# Editing a nanobody against a MerR family regulator

The starting design is a 114-residue nanobody set against a largely helical surface of a MerR family transcriptional regulator from Spirochaetales. The target sequence may represent just one domain. All structures and binding outcomes here are computed predictions, with no laboratory measurement behind them.

Target: MTYSIGEVEELTGIKAHVLRYWEEVVPGFSPQKDLGGRRTYTQREVEIIFRLKYLINEKKFTAEGAGQQILEESQALEENADLIRQIHEARSELADTYLKLKRLSQACGQSAHTDSSEPQQHSSDA

Starting nanobody: QVQLQESGGGLVQAGGSLRLSCAASGSTSRVKLWGWYRQAPGKQREFVAISYEETINYAGSVKGRFTISRDNAKNTVYLQMNSLEPEDTAVYYCNVSVAYREYWGQGTQVTVSA

Backbone model:
């Protein structure tokens, strides 16, 4: 089953000009065209678009970086591909958590009693 | 491999309600991309609703009347259809993609009588 670009816009909420841009810059994302020259998308490509949306918009990847991650995920067997995706998500969440803790440690060092009820504070440059 | 089991279709009078279900099995992966499509006689299959993580979208013709929801523990998606109209008469299809592979259910008939 294939979808037109208009159907993909409706499904994903991603505008056509963005989809065309991703096609140009994302490795491994190249929808086929029908005899009339219109783009056709498979369900696989719709999944890729949703994954790109998440990685770019929520995890702040560049389009090229998101595409490289999806390529790695898609080259494995189905079971392995999903495990690789879960590993990517776990690493991303750990990195996000580390950065949050680092910022909180620096903020506590700068604003020593902003939260007087905080049970633990980090010294500056801990 | 993912297998889809649709249920909940049937005959209902205009203004009535139905709840469709689609359960996925056979994969170790939890399905994150769920879709509902429908095909009326003599018409092309059309988008109805989609759920991906926190994102939910509806076709304009069903917005406000239909609600997609999911139960991740049961790996199941639902379509609550309220205020049904004869124009909603169609075969409704569940569709998913898992690990960049597409799966479709067999469809369930919904018939709305005037």

Residues are numbered sequentially along each chain, without an antibody numbering scheme. The nanobody's CDR3 loop lies across target Q43 and E47, with its Y100 reaching I48, I70, E73 and S74. Binder L33 and Y52 meet target F50, while binder F47 and I50 rest on target L11. Framework residues cover the target's N-terminus.

Each round edits the baseline, meaning the best design so far, and is compared with it.

## Round 1: L33I/Y52L

Q: What happens with isoleucine at 33 and leucine at 52?

A: L33I/Y52L ranks far worse, with no dependable pose. In the baseline, L33 in CDR1 sits against target V46, E47 and F50, and Y52 in CDR2 also leans on F50. Both replacements are hydrophobic, so shape may matter here, though either edit could be responsible.

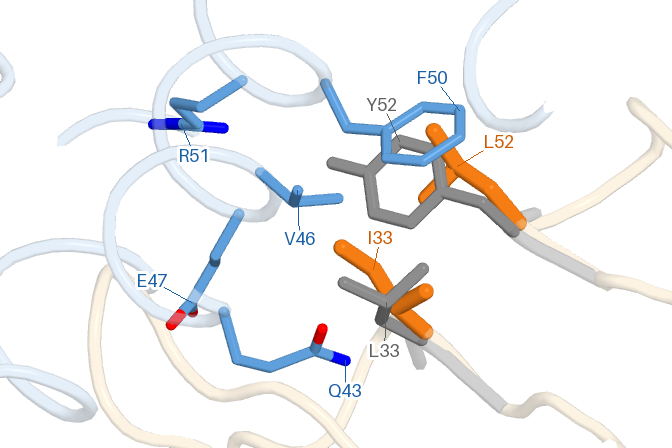
L33I/Y52L laid onto the baseline pose near target V46, E47 and F50, with old side chains gray, new ones orange and target residues blue. These views use one predicted model apiece and draw its polar contacts as dashes; the description keeps to bonds found in a majority of the models.

## Round 2: Y52S

Q: How does serine alone do at 52?

A: With Y52S, predicted affinity falls sharply and the nanobody has no reliable placement. Tyrosine offers target F50 a broad aromatic surface, which a small polar serine probably cannot replace.

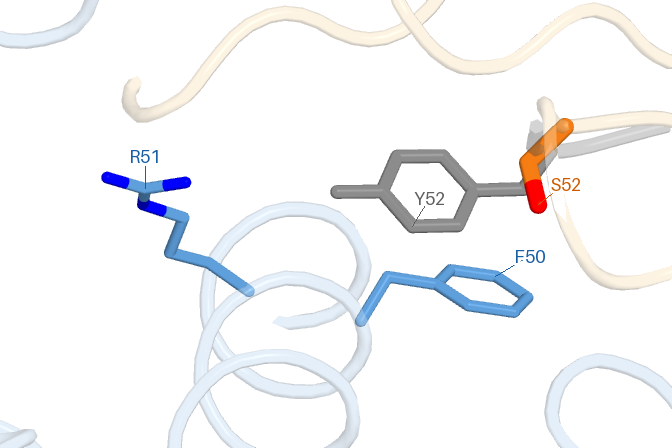
Y52S laid onto the baseline pose beside target F50 and R51.

## Round 3: L33F/Y52G

Q: What about a ring at 33 and glycine at 52?

A: L33F/Y52G is a much poorer predicted binder, and its pose is uncertain. Glycine removes the ring that meets target F50, while phenylalanine adds bulk beside V46 and E47. Given round 2, losing the tyrosine could be explanation enough. The starting design remains the baseline.

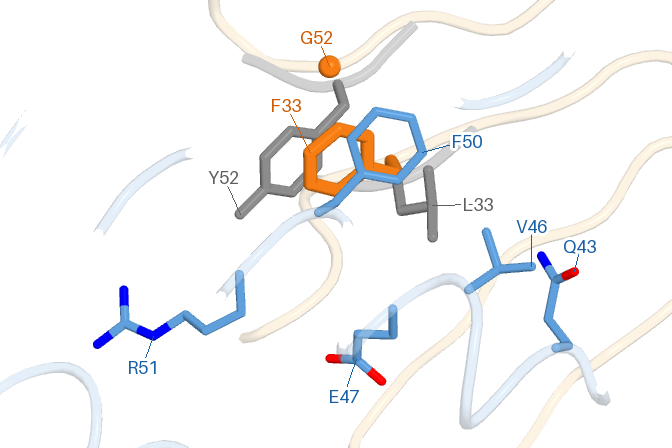
L33F/Y52G laid onto the baseline pose near target V46, E47 and F50.

## Round 4: N57L/A99L

Q: What do leucines at 57 and 99 do?

A: N57L/A99L has higher predicted affinity and becomes the baseline. In CDR2, N57 only grazes target E10, L11 and T12, whereas L57 settles against E7, E10 and L11. In CDR3, L99 keeps alanine's backbone hydrogen bond to target E47 and also reaches A81, D82 and R85.

Even charged residues have carbon-rich stems that leucine can cover, so either edit may help. Elsewhere, binder T55 picks up target L11 as binder F47 leaves it, and binder L33 loses touch with F50.

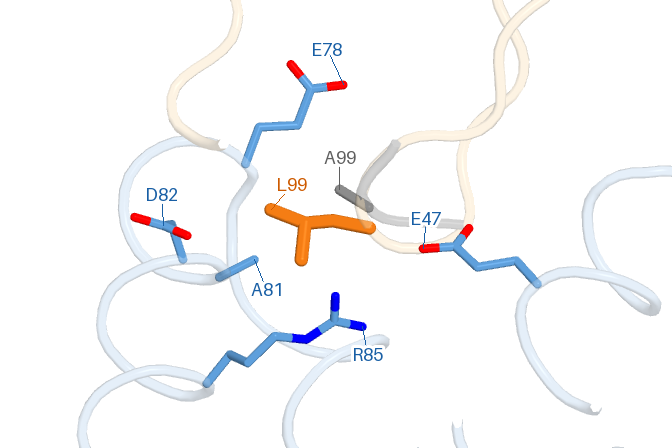
A99L with target E47, A81, D82 and R85.

## Round 5: Y100D/Y103N

Q: How do smaller polar residues fare in place of the CDR3 tyrosines?

A: Computed binding drops steeply for Y100D/Y103N, leaving no trustworthy pose. Baseline Y100 nestles among target R44, E47, I48, I70, E73 and S74, hydrogen bonding to E73 and R85. Binder Y103 hydrogen bonds to target E78. Both replacements have less reach, but this pair cannot separate their effects.

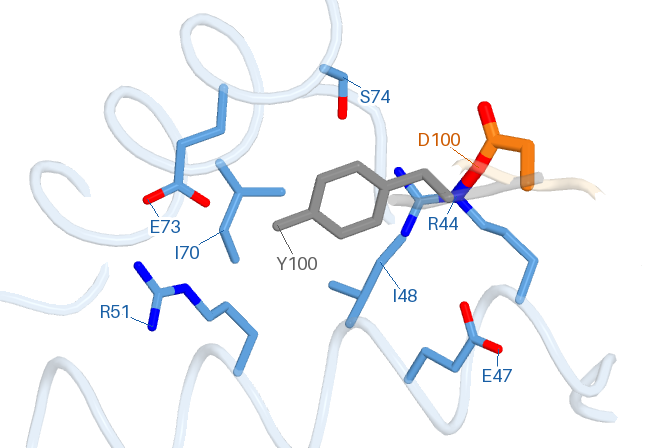
Y100D among target R44, E47, I48, I70 and E73.

## Round 6: Y100D

Q: And aspartate at 100 by itself?

A: Y100D also ranks far worse, so it needs no help from Y103N to unsettle the pose. Aspartate likely leaves the hydrophobic surfaces of target I48 and I70 uncovered, while bringing negative charge near E47 and E73.

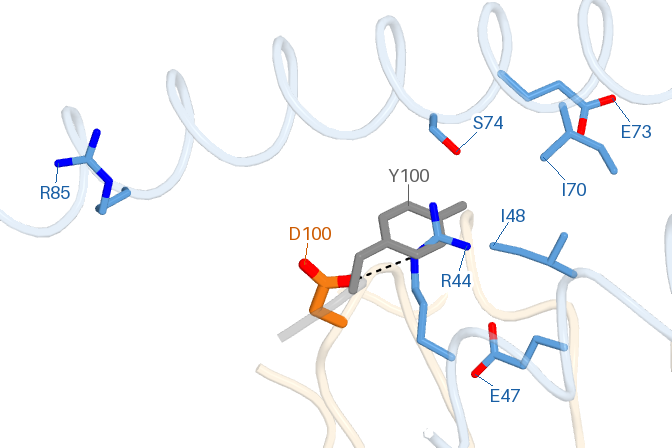
Y100D with target E47, I48, I70, E73 and R85.

## Round 7: L33F/L99A

Q: What follows from enlarging 33 and returning 99 to alanine?

A: Predicted affinity is much lower for L33F/L99A, and no convincing pose emerges. Baseline L33 fits against target Q43, V46 and E47, and L99 covers A81, D82 and R85. The starting design holds a pose with A99, which points to crowding by F33, although that edit is never tested alone.

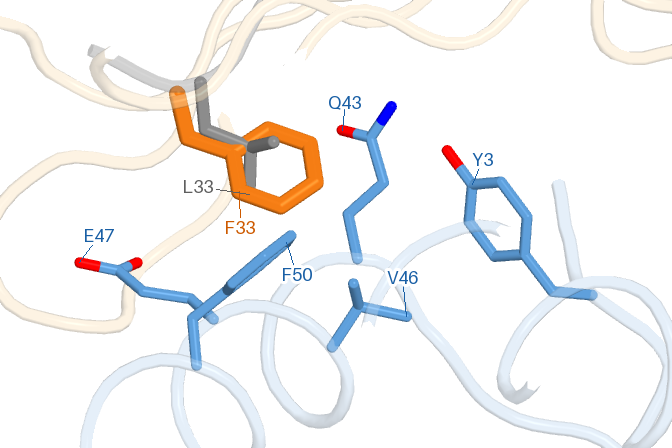
L33F beside target Q43, V46, E47 and F50.

## Round 8: L33E/N95H

Q: How does the interface respond to glutamate at 33 and histidine at 95?

A: L33E/N95H sends computed binding far down, without a settled pose. Glutamate would put an acid beside target E47, where leucine offers a nonpolar surface. Histidine replaces N95, a CDR3 residue that touches and hydrogen bonds to target Q43, with a bulkier ring. Repulsion, crowding or both could be involved.

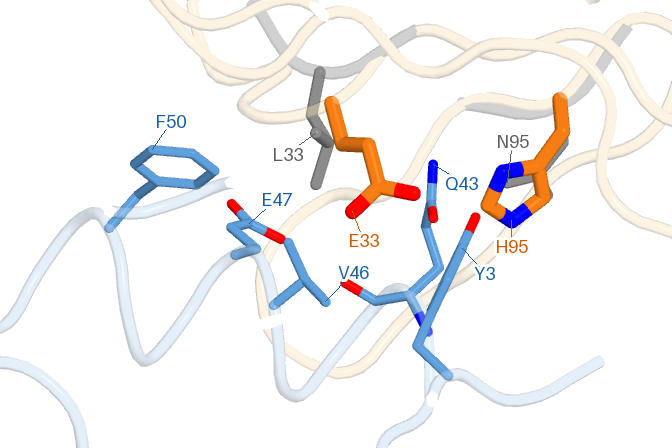
L33E/N95H laid onto the baseline pose near target Q43, V46 and E47.

## Round 9: T55S

Q: What does removing a methyl group at 55 change?

A: Predicted affinity rises with T55S, which is carried forward. In CDR2, threonine rests against target L11, while serine hydrogen bonds to that residue's backbone. Losing the methyl may free the hydroxyl to turn toward it. The bond comes and goes in later models, so this explanation is tentative.

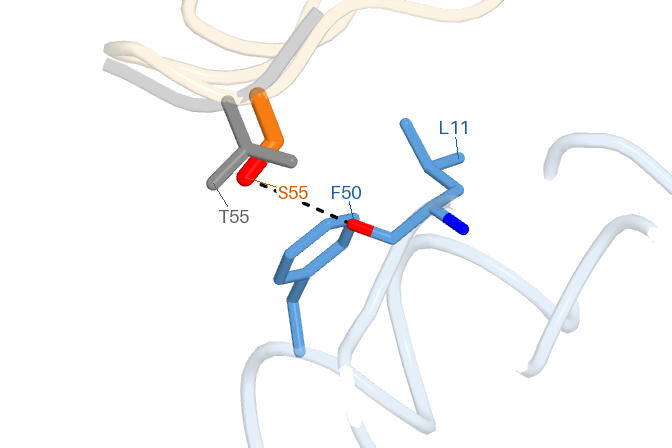
T55S with target L11 and F50.

## Round 10: Y52K/L99S

Q: What about lysine at 52 with serine at 99?

A: Y52K/L99S ranks far below the baseline and has no credible pose. Lysine trades the ring against target F50 for a flexible, charged chain, and serine is too short to cover A81 and D82 as leucine does. The result fits the earlier edits at 52, but L99S may contribute.

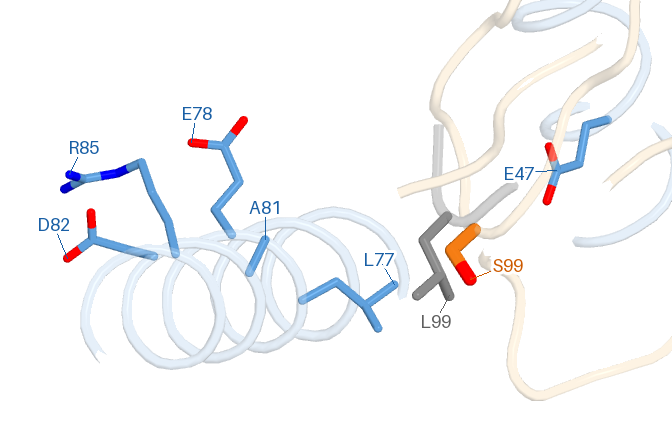
L99S near target E47, A81, D82 and R85.

## Round 11: Y100H

Q: How does a different aromatic ring do at 100?

A: Y100H is a far poorer predicted binder, with its placement unresolved. Histidine is shorter and more polar than tyrosine. Like aspartate, it probably cannot both cover target I48 and I70 and reach E73, suggesting that this site asks for more than a ring or the absence of negative charge.

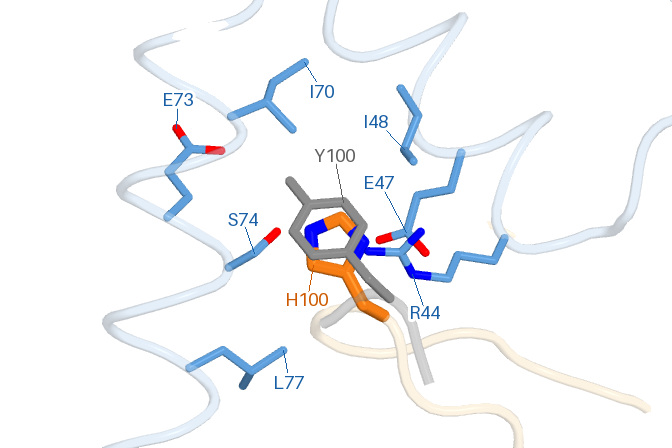
Y100H among target E47, I48, I70, E73 and S74.

## Round 12: N95K

Q: What happens when 95 becomes lysine?

A: With N95K, predicted affinity falls a long way and the pose becomes unreliable. Asparagine sits directly against target Q43 and hydrogen bonds to it. Lysine can donate hydrogen bonds too, but its length and charge may be hard to accommodate there.

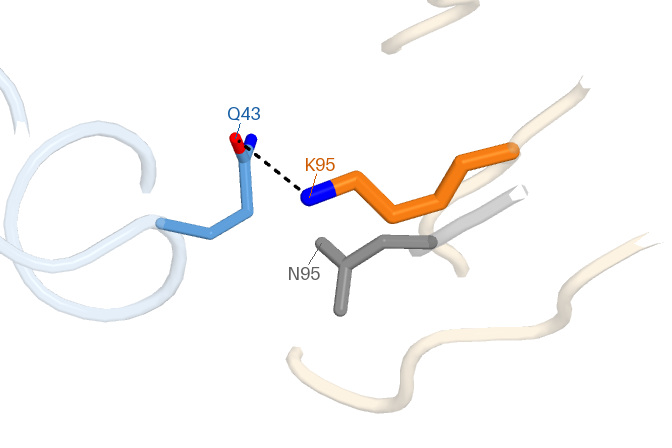
N95K beside target Q43.

## Round 13: N95G

Q: And with no side chain at 95?

A: N95G ranks better and becomes the baseline. Glycine gives up the hydrogen bond to target Q43 and scarcely contacts it. Other binder residues step in: Y37 and W104 press against Q43, and the V96 backbone hydrogen bonds to it. Binder Y100 loses its packing against target R44.

Removing the side chain seems to let Q43 settle into the nanobody. Limited space would also fit the results with histidine and lysine.

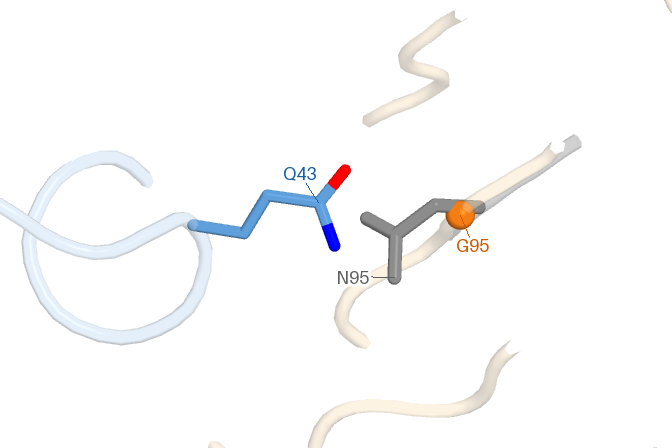
N95G beside target Q43.

## Round 14: L33N

Q: How does a polar residue of similar size do at 33?

A: Computed binding goes down sharply with L33N. Leucine lies snugly on target Q43, V46 and E47, but asparagine merely brushes Q43 and E47. Binder V96 and W104 also lose their hold on Q43, although S55 regains its bond to the target L11 backbone. Leucine's nonpolar shape appears to support the surrounding contacts as well as its own.

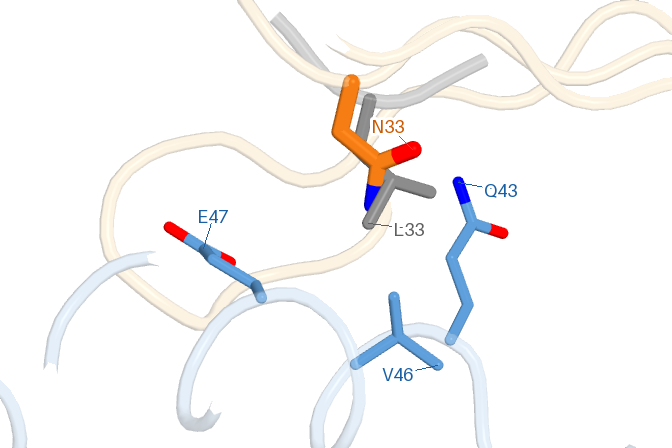
L33N with target Q43, V46 and E47.

## Round 15: S29Q

Q: What does a longer polar side chain do at 29?

A: S29Q leaves predicted affinity about the same, so serine stays. In CDR1, S29 touches and hydrogen bonds to target D82, while glutamine bonds to both D82 and R85. Binder Y100 regains contact with target R44, but binder R101 loses its salt bridge to E78. These gains and losses may cancel.

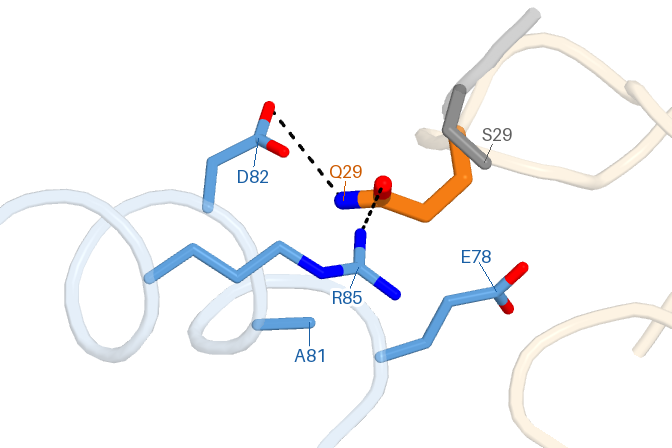
S29Q near target E78, D82 and R85.

## Round 16: S27G/G35S

Q: What comes of glycine at 27 and serine at 35?

A: S27G/G35S is a better predicted binder and is kept. Both edits lie in CDR1, and position 27 has no consistent target contact before or after. G35 hardly reaches target Q43, whereas S35 hydrogen bonds to it. Binder Y37 comes away from Q43, and binder F47 from target E7. The new bond is a plausible cause, but an effect of G27 on loop shape cannot be excluded.

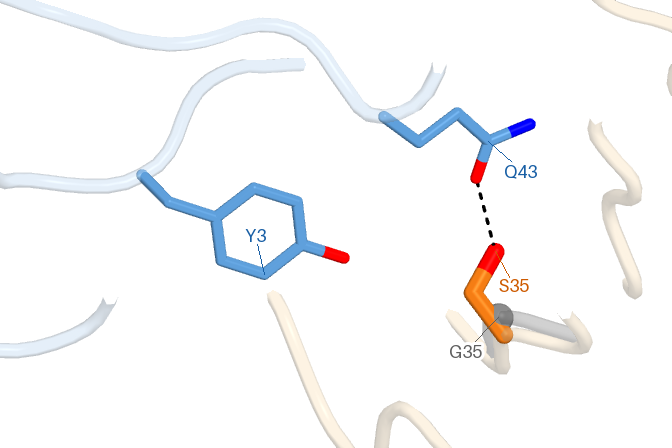
G35S with target Y3 and Q43.

## The final design

The round 16 design is the best overall, carrying S27G/G35S/T55S/N57L/N95G/A99L. Its predicted affinity is far higher than the starting design's, and its interface is modelled with confidence.

Final nanobody: QVQLQESGGGLVQAGGSLRLSCAASGGTSRVKLWSWYRQAPGKQREFVAISYEESILYAGSVKGRFTISRDNAKNTVYLQMNSLEPEDTAVYYCGVSVLYREYWGQGTQVTVSA

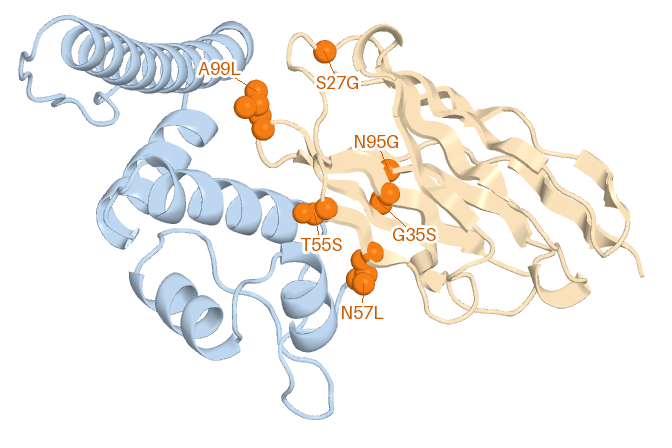
The final complex, with the target pale blue, the binder pale orange and side chains that differ from the start shown as orange spheres.

## What this target wants

The predictions favor a close fit around target Q43 and E47. Q43 is best served by glycine at binder 95, with hydrogen bonds from S35 and the V96 backbone, and W104 alongside. E47 takes hydrogen bonds from binder S97 and the backbones of L99 and Y100. Binder L33 supplies a nonpolar surface against both residues and target V46.

They also favor two binder tyrosines: Y52 against target F50, and Y100 covering I48 and I70 while bonding to E73. Farther out, leucines at binder 57 and 99, introduced together, reach target L11 and D82 respectively. Serine is preferred to threonine at 55, where it ends up against target F50, while serine and glutamine do about equally well at 29.

The edits to avoid, by these predictions, are replacing either tyrosine with something smaller or charged, putting bulk at 95, and making 33 polar. Other hydrophobic residues at 33 also fare badly, though they are only seen alongside a second edit.